Mutations in a nanobody designed against a Death domain-containing protein

The target is a Death domain-containing protein from Amphimedon queenslandica.

Target sequence, possibly a single domain: MASFGAISILYGRTLNIGDLDEVIALLERHNYSKASYNRLGLRLKISQNTLEKIKKDYREVDPCFTECLASWLRKADGVKKPTIGTLIAALRGIGENAVADGIDRERQ

Starting nanobody, numbered sequentially: QVQLVESGGGLVQAGGSLRLSCAASGSSISHYFMGWYRQAPGKQRELVAAIFARGNIYYADSVKGRFTLSRDNAKNTVYLQMNSLKPEDTAVYYCNVIARRSYWGQGTQVTVSS

Co-folded model of the target and the binder:
Amino acid sequence: MASFGAISILYGRTLNIGDLDEVIALLERHNYSKASYNRLGLRLKISQNTLEKIKKDYREVDPCFTECLASWLRKADGVKKPTIGTLIAALRGIGENAVADGIDRERQ
Amino acid sequence: QVQLVESGGGLVQAGGSLRLSCAASGSSISHYFMGWYRQAPGKQRELVAAIFARGNIYYADSVKGRFTLSRDNAKNTVYLQMNSLKPEDTAVYYCNVIARRSYWGQGTQVTVSS
Repeated sequence: MASFGAISILYGRTLNIGDLDEVIALLERHNYSKASYNRLGLRLKISQNTLEKIKKDYREVDPCFTECLASWLRKADGVKKPTIGTLIAALRGIGENAVADGIDRERQ
Repeated sequence: QVQLVESGGGLVQAGGSLRLSCAASGSSISHYFMGWYRQAPGKQRELVAAIFARGNIYYADSVKGRFTLSRDNAKNTVYLQMNSLKPEDTAVYYCNVIARRSYWGQGTQVTVSS
């Protein structure tokens, strides 16, 4: 199956839940560890209550990370415009600068 | 490693029904995002329906009320029941599971004739 792969299909627009697999692939190829998903979620404006429910439901980092991004792309908790730009800013805000730089470099 | 096999596609008259199956092997899928995407010639792939790890279900506006997604954990299988099919539903339908990695099936053709 061909992958979407290229960041060009993601930037310049509001993302939606159909972009989940591409966003995860983007973070993975830039070596995001996923362990900081809670801090990332808060920076993406997902509420602490939502993040606590996710952790309670799944415990394991991988499904928790996936559900966090899914919540963001569904505009949970009043999220307005999920974009690659807001993702980059959130990553920088939690100190994942190498990941953010990598994604930013693909955009340019 | 998860392998996904879609089945149930075919040719059907408008107004008819099909049920797609996505059988997973290699790992349980009960805790993960499962999505059905479709891609028509010349168009971008779009998410049609999904069940999230928490069990909540999403449907695209174009299929709400006509398509029903369900999961059978004992069979490690997800079903997409497609009723009241329209020619616009013609596409290759792909199953996606997002676990530690994103996994895709090979696709099953659905063709709806008028």

All structures and outcomes are computed rather than measured, with effects on binding judged from predicted complexes and their interfaces.

1. Ile57Leu + Arg100Asp is predicted to impair binding relative to the starting nanobody, which remains the template. In CDR3, Arg100 forms a salt bridge with target Asp62, whereas CDR2 Ile57 makes no lasting contact. The candidate cannot be placed reliably on the target, so charge repulsion is only a possible cause, and neither mutation can be blamed alone.

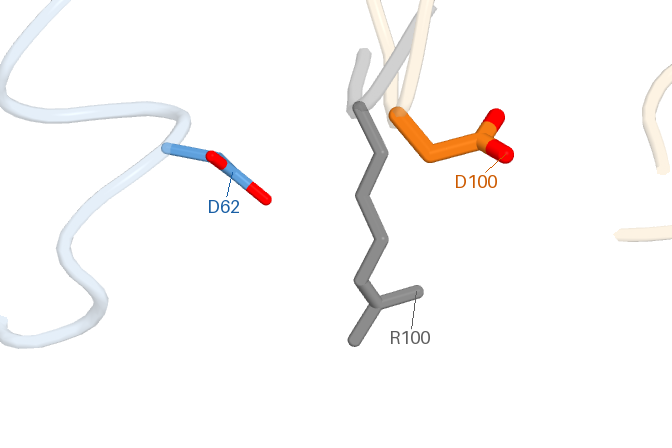
Arg100Asp overlaid on the template's pose near target Asp62, with the old side chain gray, the new one orange and the target blue. In every panel, a dashed line is a polar contact in that particular model; only those that persist from model to model count as bonds in the text.

2. Ala53Val scores level with the template and is not kept. The backbone of this CDR2 alanine hydrogen-bonds to target Tyr58 and Glu67. Valine gives up Glu67 but reaches target Pro63 and Thr66, an exchange that appears to balance out.

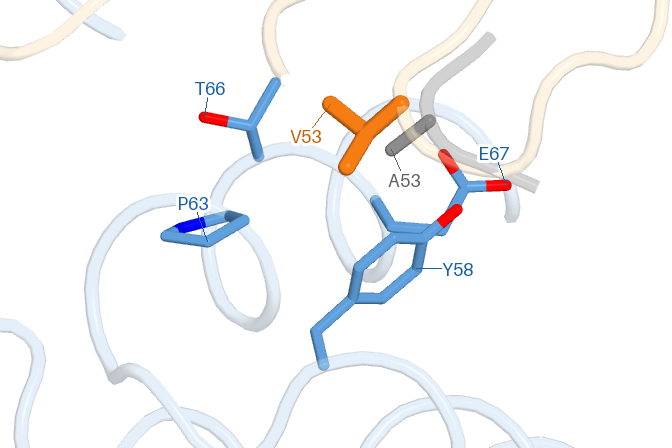
Ala53Val among target Tyr58, Pro63, Thr66 and Glu67.

3. Asn56Lys is expected to hurt and is dropped. CDR2 Asn56 only grazes target Arg74. Lysine may bring like charges together there, but without a dependable pose the cause stays uncertain.

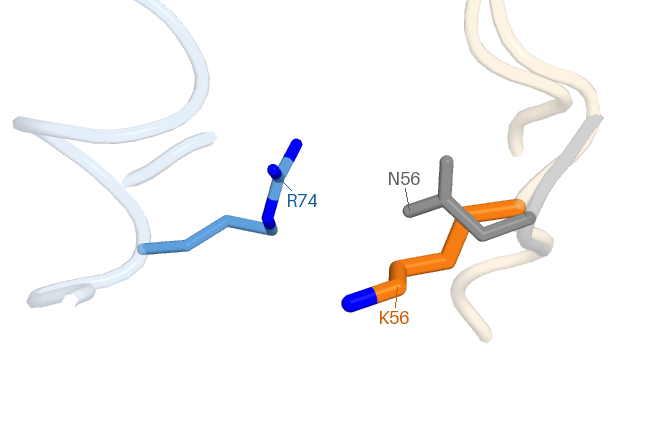
Asn56Lys superimposed on the template's pose beside target Arg74.

4. Tyr32Ile + Arg54Ala leaves predicted binding about the same, and the template stands. CDR1 position 32 loses its hold on target Pro63, and CDR2 position 54 its salt bridge to target Asp57. Some packing elsewhere also disappears, perhaps offset by a new hydrogen bond from binder Asn56 to target Tyr58.

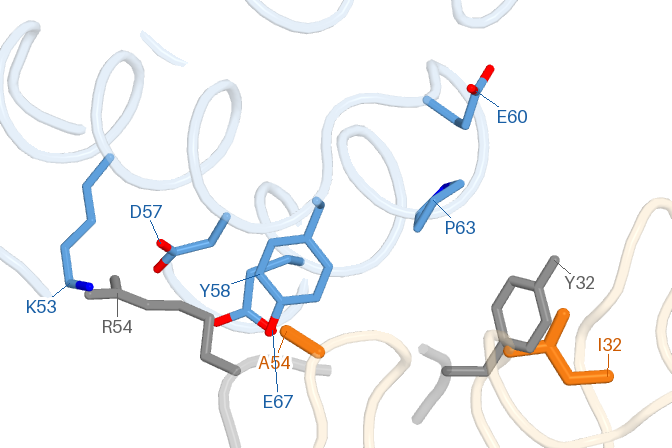
Tyr32Ile + Arg54Ala with target Lys53, Asp57, Tyr58 and Pro63.

5. Tyr58Trp makes no appreciable difference to the modelled interface and is set aside. Either ring at this binder framework position rests against target Ile17, and the larger one finds no further partner.

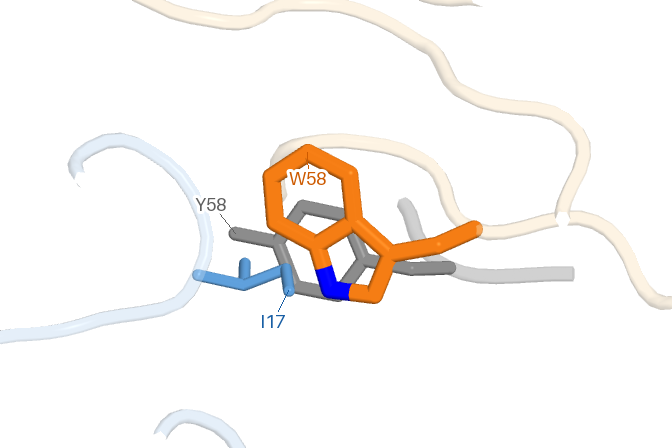
Binder Tyr58Trp next to target Ile17.

6. With Ser102Leu, the modelled interface improves greatly, and this candidate becomes the template. The CDR3 serine scarcely reaches target Asp21, whereas leucine lies against Asp21 and Ala25 on a target helix, its backbone hydrogen-bonding to Glu28. Binder Arg101 gains a salt bridge to that glutamate, and the backbone of binder Ala99 bonds to target Lys34. The larger nonpolar side chain probably seats the loop on the helix, outweighing losses such as the hydrogen bond from binder Tyr37 to target Asp21.

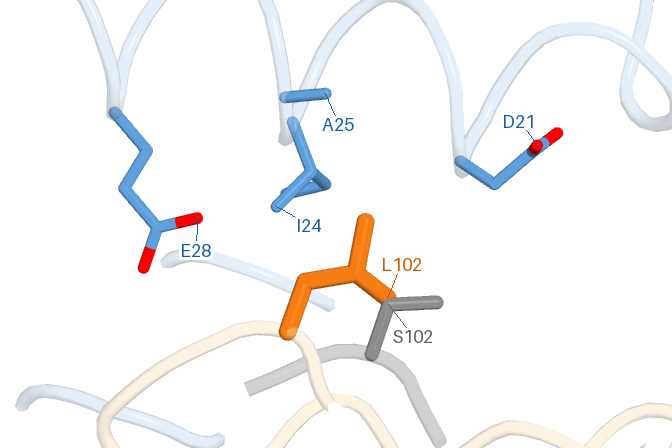
Ser102Leu alongside target Asp21, Ile24, Ala25 and Glu28.

7. Ala99Lys is predicted to diminish binding sharply and is discarded. The backbone bond to target Lys34 disappears, leaving lysine only brushing target Lys34 and Asp62. Binder Leu102 loses its bond to target Glu28, and framework Trp104 leaves target Asp21, suggesting that the disturbance spreads along the loop.

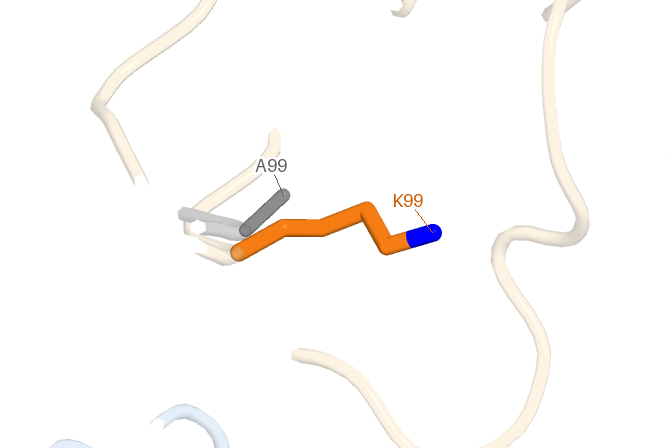
Ala99Lys, with no target residue near enough to be drawn.

8. Arg54Tyr scores on a par with the template, which is retained. Arginine pairs with target Asp57 but also sits near the positive target Lys53. Tyrosine hydrogen-bonds to Asp57 and still touches target Tyr58, so relief from repulsion may compensate for the lost salt bridge.

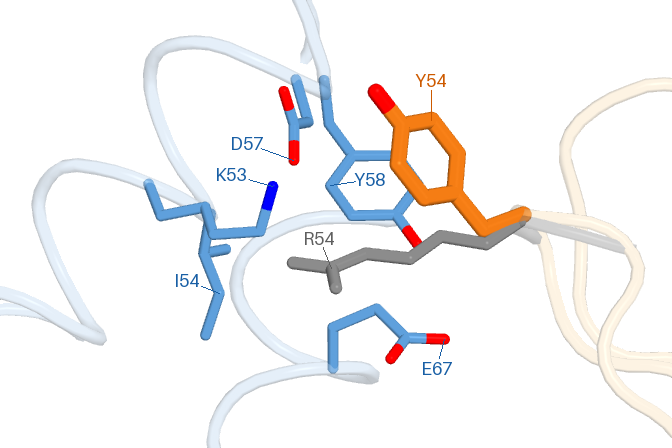
Arg54Tyr near target Lys53, Asp57 and Tyr58.

9. Ala53Tyr + Asn56Tyr + Arg101Gly scores below the template and is not adopted. The tyrosines add packing against target Asp57 and Arg74, respectively, but glycine forfeits the salt bridge to target Glu28. CDR3 also loses its backbone bonds to target Lys34 and Glu28. A loosened loop is a plausible cause, although the mutations' effects cannot be separated.

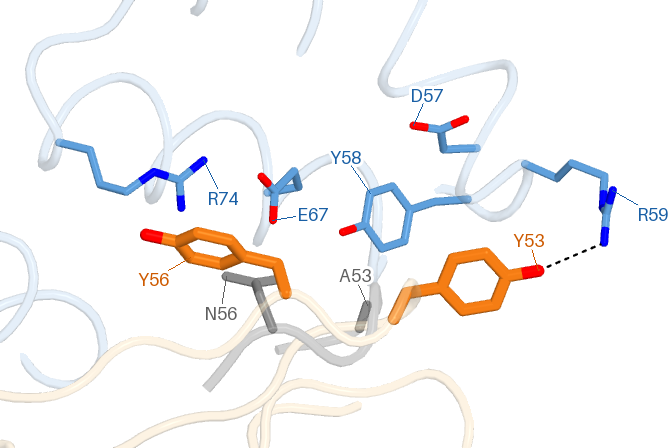
Ala53Tyr + Asn56Tyr with target Asp57, Tyr58 and Arg74.

10. Ala53Val + Arg54Ser is predicted to improve binding, and both mutations enter the template. Valine extends alanine's contact with target Tyr58 to Pro63 and Thr66. Serine makes little contact, shedding both the salt bridge to target Asp57 and the like-charge approach to target Lys53. Since valine alone is neutral in candidate 2, its benefit may depend on the smaller neighbour or on binder Leu102.

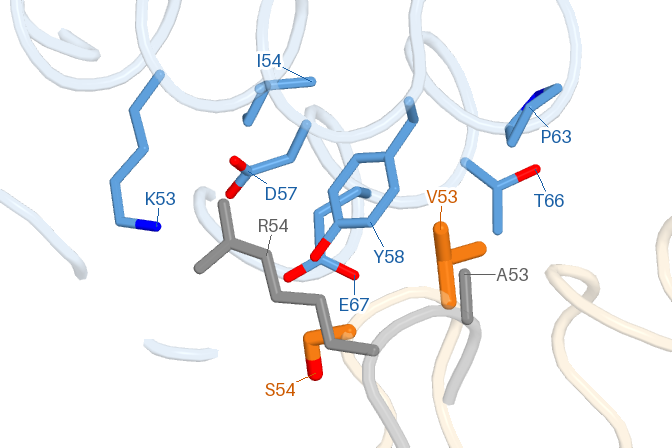
Ala53Val + Arg54Ser facing target Lys53, Asp57, Tyr58, Pro63 and Thr66.

11. Phe52Leu is expected to help and is carried forward. The CDR2 phenylalanine touches target Ile17, Ala70 and Arg74, of which leucine keeps only Arg74 in this model. Binder Leu102 also slips off target Ala25, so the contacts do not explain the gain.

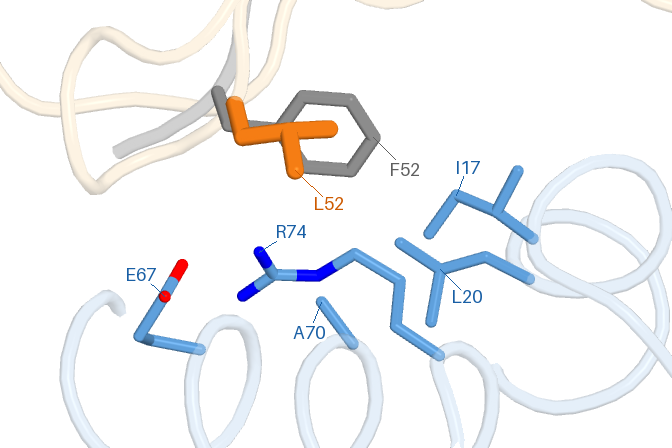
Phe52Leu amid target Ile17, Ala70 and Arg74.

12. Met34Val + Ala99Lys is predicted to be roughly neutral, so the template is unchanged. Neither residue at CDR1 position 34 engages the target, while binder Tyr32 gains a hydrogen bond to target Glu60 and binder Leu102 settles against target Ile24 and Ala25. Binder Ala99 already lacks its backbone bond to target Lys34 here, which may be why lysine is better tolerated than in candidate 7.

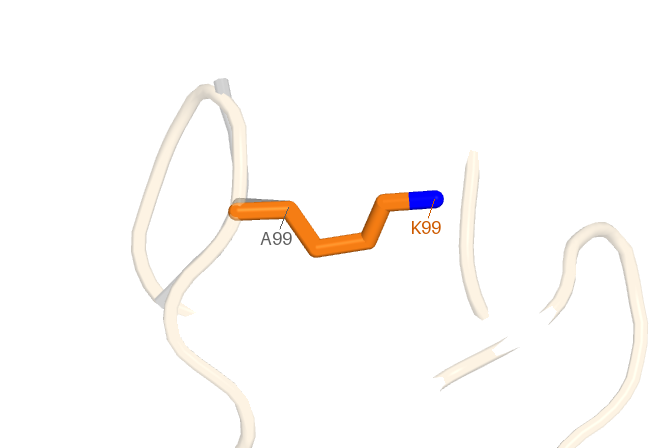
Ala99Lys, without any target residue in drawing range.

13. With Tyr32Gly + Ile98Tyr, the modelled interface deteriorates severely, and the pair is rejected. CDR3 Ile98 nestles against target Leu20, Ile24 and Thr66. Tyrosine leaves Leu20 and reaches target Phe65, Lys34 and Asp62, hydrogen-bonding to the charged residues, while glycine removes only faint contacts. Binder Leu52 and Val53 lose target Arg74 and Thr66, respectively. The bulky ring may shift the binder, or glycine may loosen CDR1.

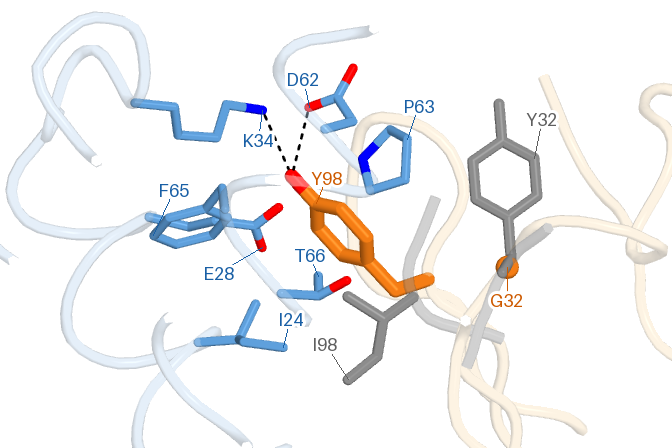
Tyr32Gly + Ile98Tyr with target Ile24, Lys34, Asp62, Pro63, Phe65 and Thr66.

14. The reversion Val53Ala scores far below the template, so valine stays. Valine spans target Tyr58, Pro63, Thr66 and Glu67, whereas alanine reaches only Tyr58. Filling this patch appears to matter greatly in the present background, and a new backbone bond from binder Ser54 to target Tyr58 does not make up for it.

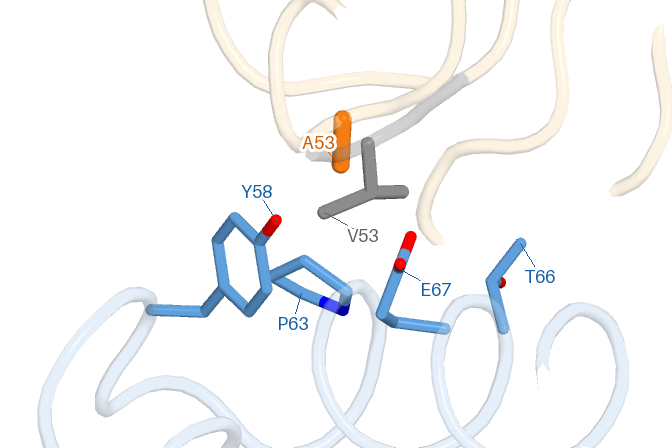
Val53Ala opposite target Tyr58, Pro63, Thr66 and Glu67.

15. Arg101Asp is predicted to impair binding and is not kept. Arginine lies against target Glu28, and aspartate puts a negative charge beside that carboxylate. Repulsion probably outweighs the packing gained by binder Ile98 and Leu102.

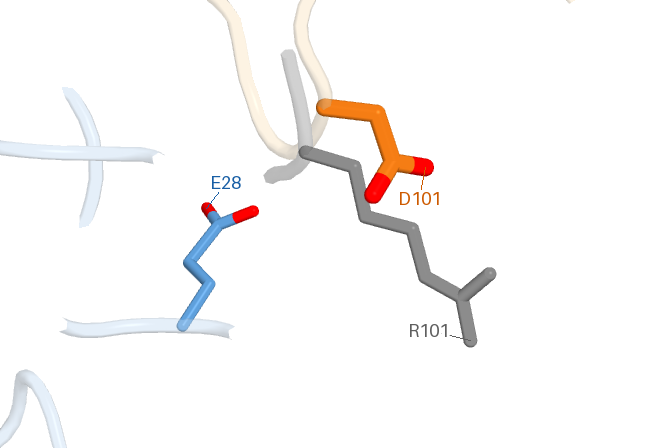
Arg101Asp beside target Glu28.

16. Met34Val + Ala99Lys + Arg100Asp is predicted to boost binding and becomes the template. Binder Val34 and Lys99 again make little or no contact. Asp100 keeps the backbone bond to target Lys34 but drops arginine's contact with target Asp62, and binder Leu102 regains target Ala25. Comparison with candidate 12 points to Arg100Asp as the deciding addition. Attraction to target Lys34 might contribute, but the contacts do not establish this, and candidate 1 suggests that any benefit depends on context.

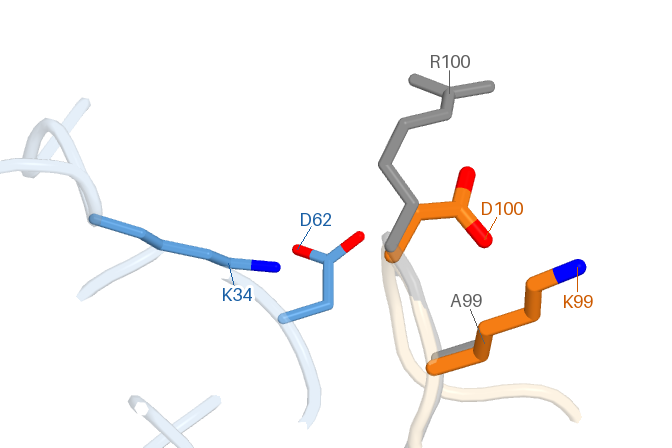
Ala99Lys + Arg100Asp near target Lys34 and Asp62.

17. Phe33Leu + Val53Ala is expected to hurt considerably and is discarded. In the template, CDR1 Phe33 covers target Leu20 and Val53 fills the patch around target Pro63. The candidate yields no trustworthy pose. Losing valine could suffice, as in candidate 14, so the effect of Phe33Leu remains unknown.

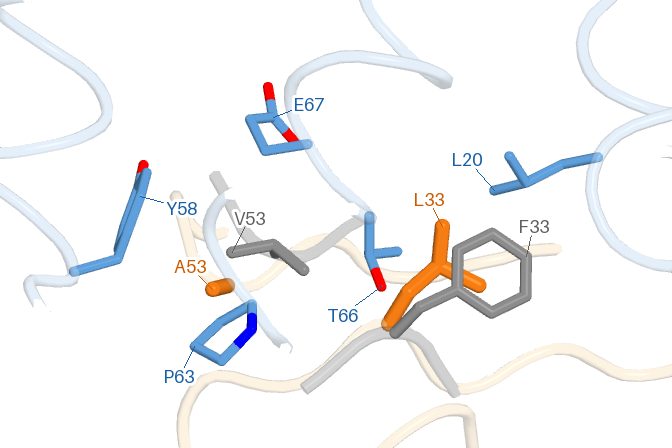
Phe33Leu + Val53Ala laid onto the template's pose, with target Leu20, Tyr58, Pro63, Thr66 and Glu67.

The best design overall is candidate 16, which carries Met34Val + Phe52Leu + Ala53Val + Arg54Ser + Ala99Lys + Arg100Asp + Ser102Leu. It scores far above the starting nanobody, and its interface is predicted with confidence.

Final sequence: QVQLVESGGGLVQAGGSLRLSCAASGSSISHYFVGWYRQAPGKQRELVAAILVSGNIYYADSVKGRFTLSRDNAKNTVYLQMNSLKPEDTAVYYCNVIKDRLYWGQGTQVTVSS

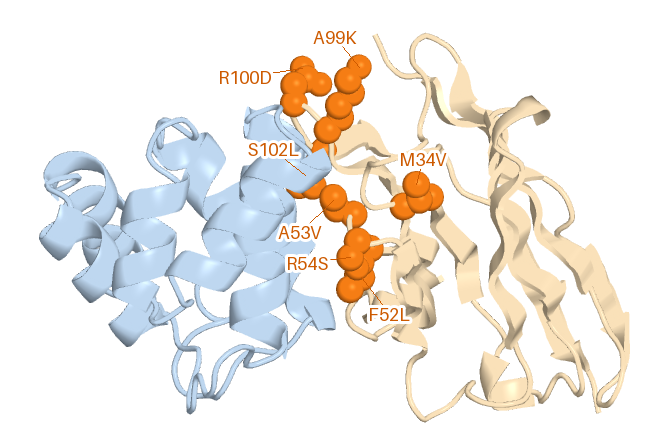
The final complex, with the target pale blue, the binder pale orange and the side chains that differ from the start as orange spheres.

Against this target, the predictions favor medium-sized aliphatic side chains laid along its helices. The best-supported binder residues are Leu102, on target Asp21, Ile24 and Ala25, and Val53, accompanied by Ser54, on target Tyr58, Pro63, Thr66 and Glu67. Leucine is also preferred to phenylalanine at binder position 52, where it meets target Ile17 and Arg74 in the final model. Binder Phe33 and Ile98 cover target Leu20, while framework Tyr37, Arg45 and Trp104 gather around target Asp21, though none of these is tested alone.

Among polar features, the predictions favor arginine at binder position 101, near target Glu28, and, in the final background, aspartate at position 100, whose backbone bonds to target Lys34. They disfavor a negative charge at binder position 101, lysine at 56, a return to alanine at 53, and mutations that cost CDR3 its backbone hydrogen bonds. Added aromatic bulk brings no predicted gain at binder position 54 or 58, and at 53, 56 and 98 it appears only in combinations that score below their templates.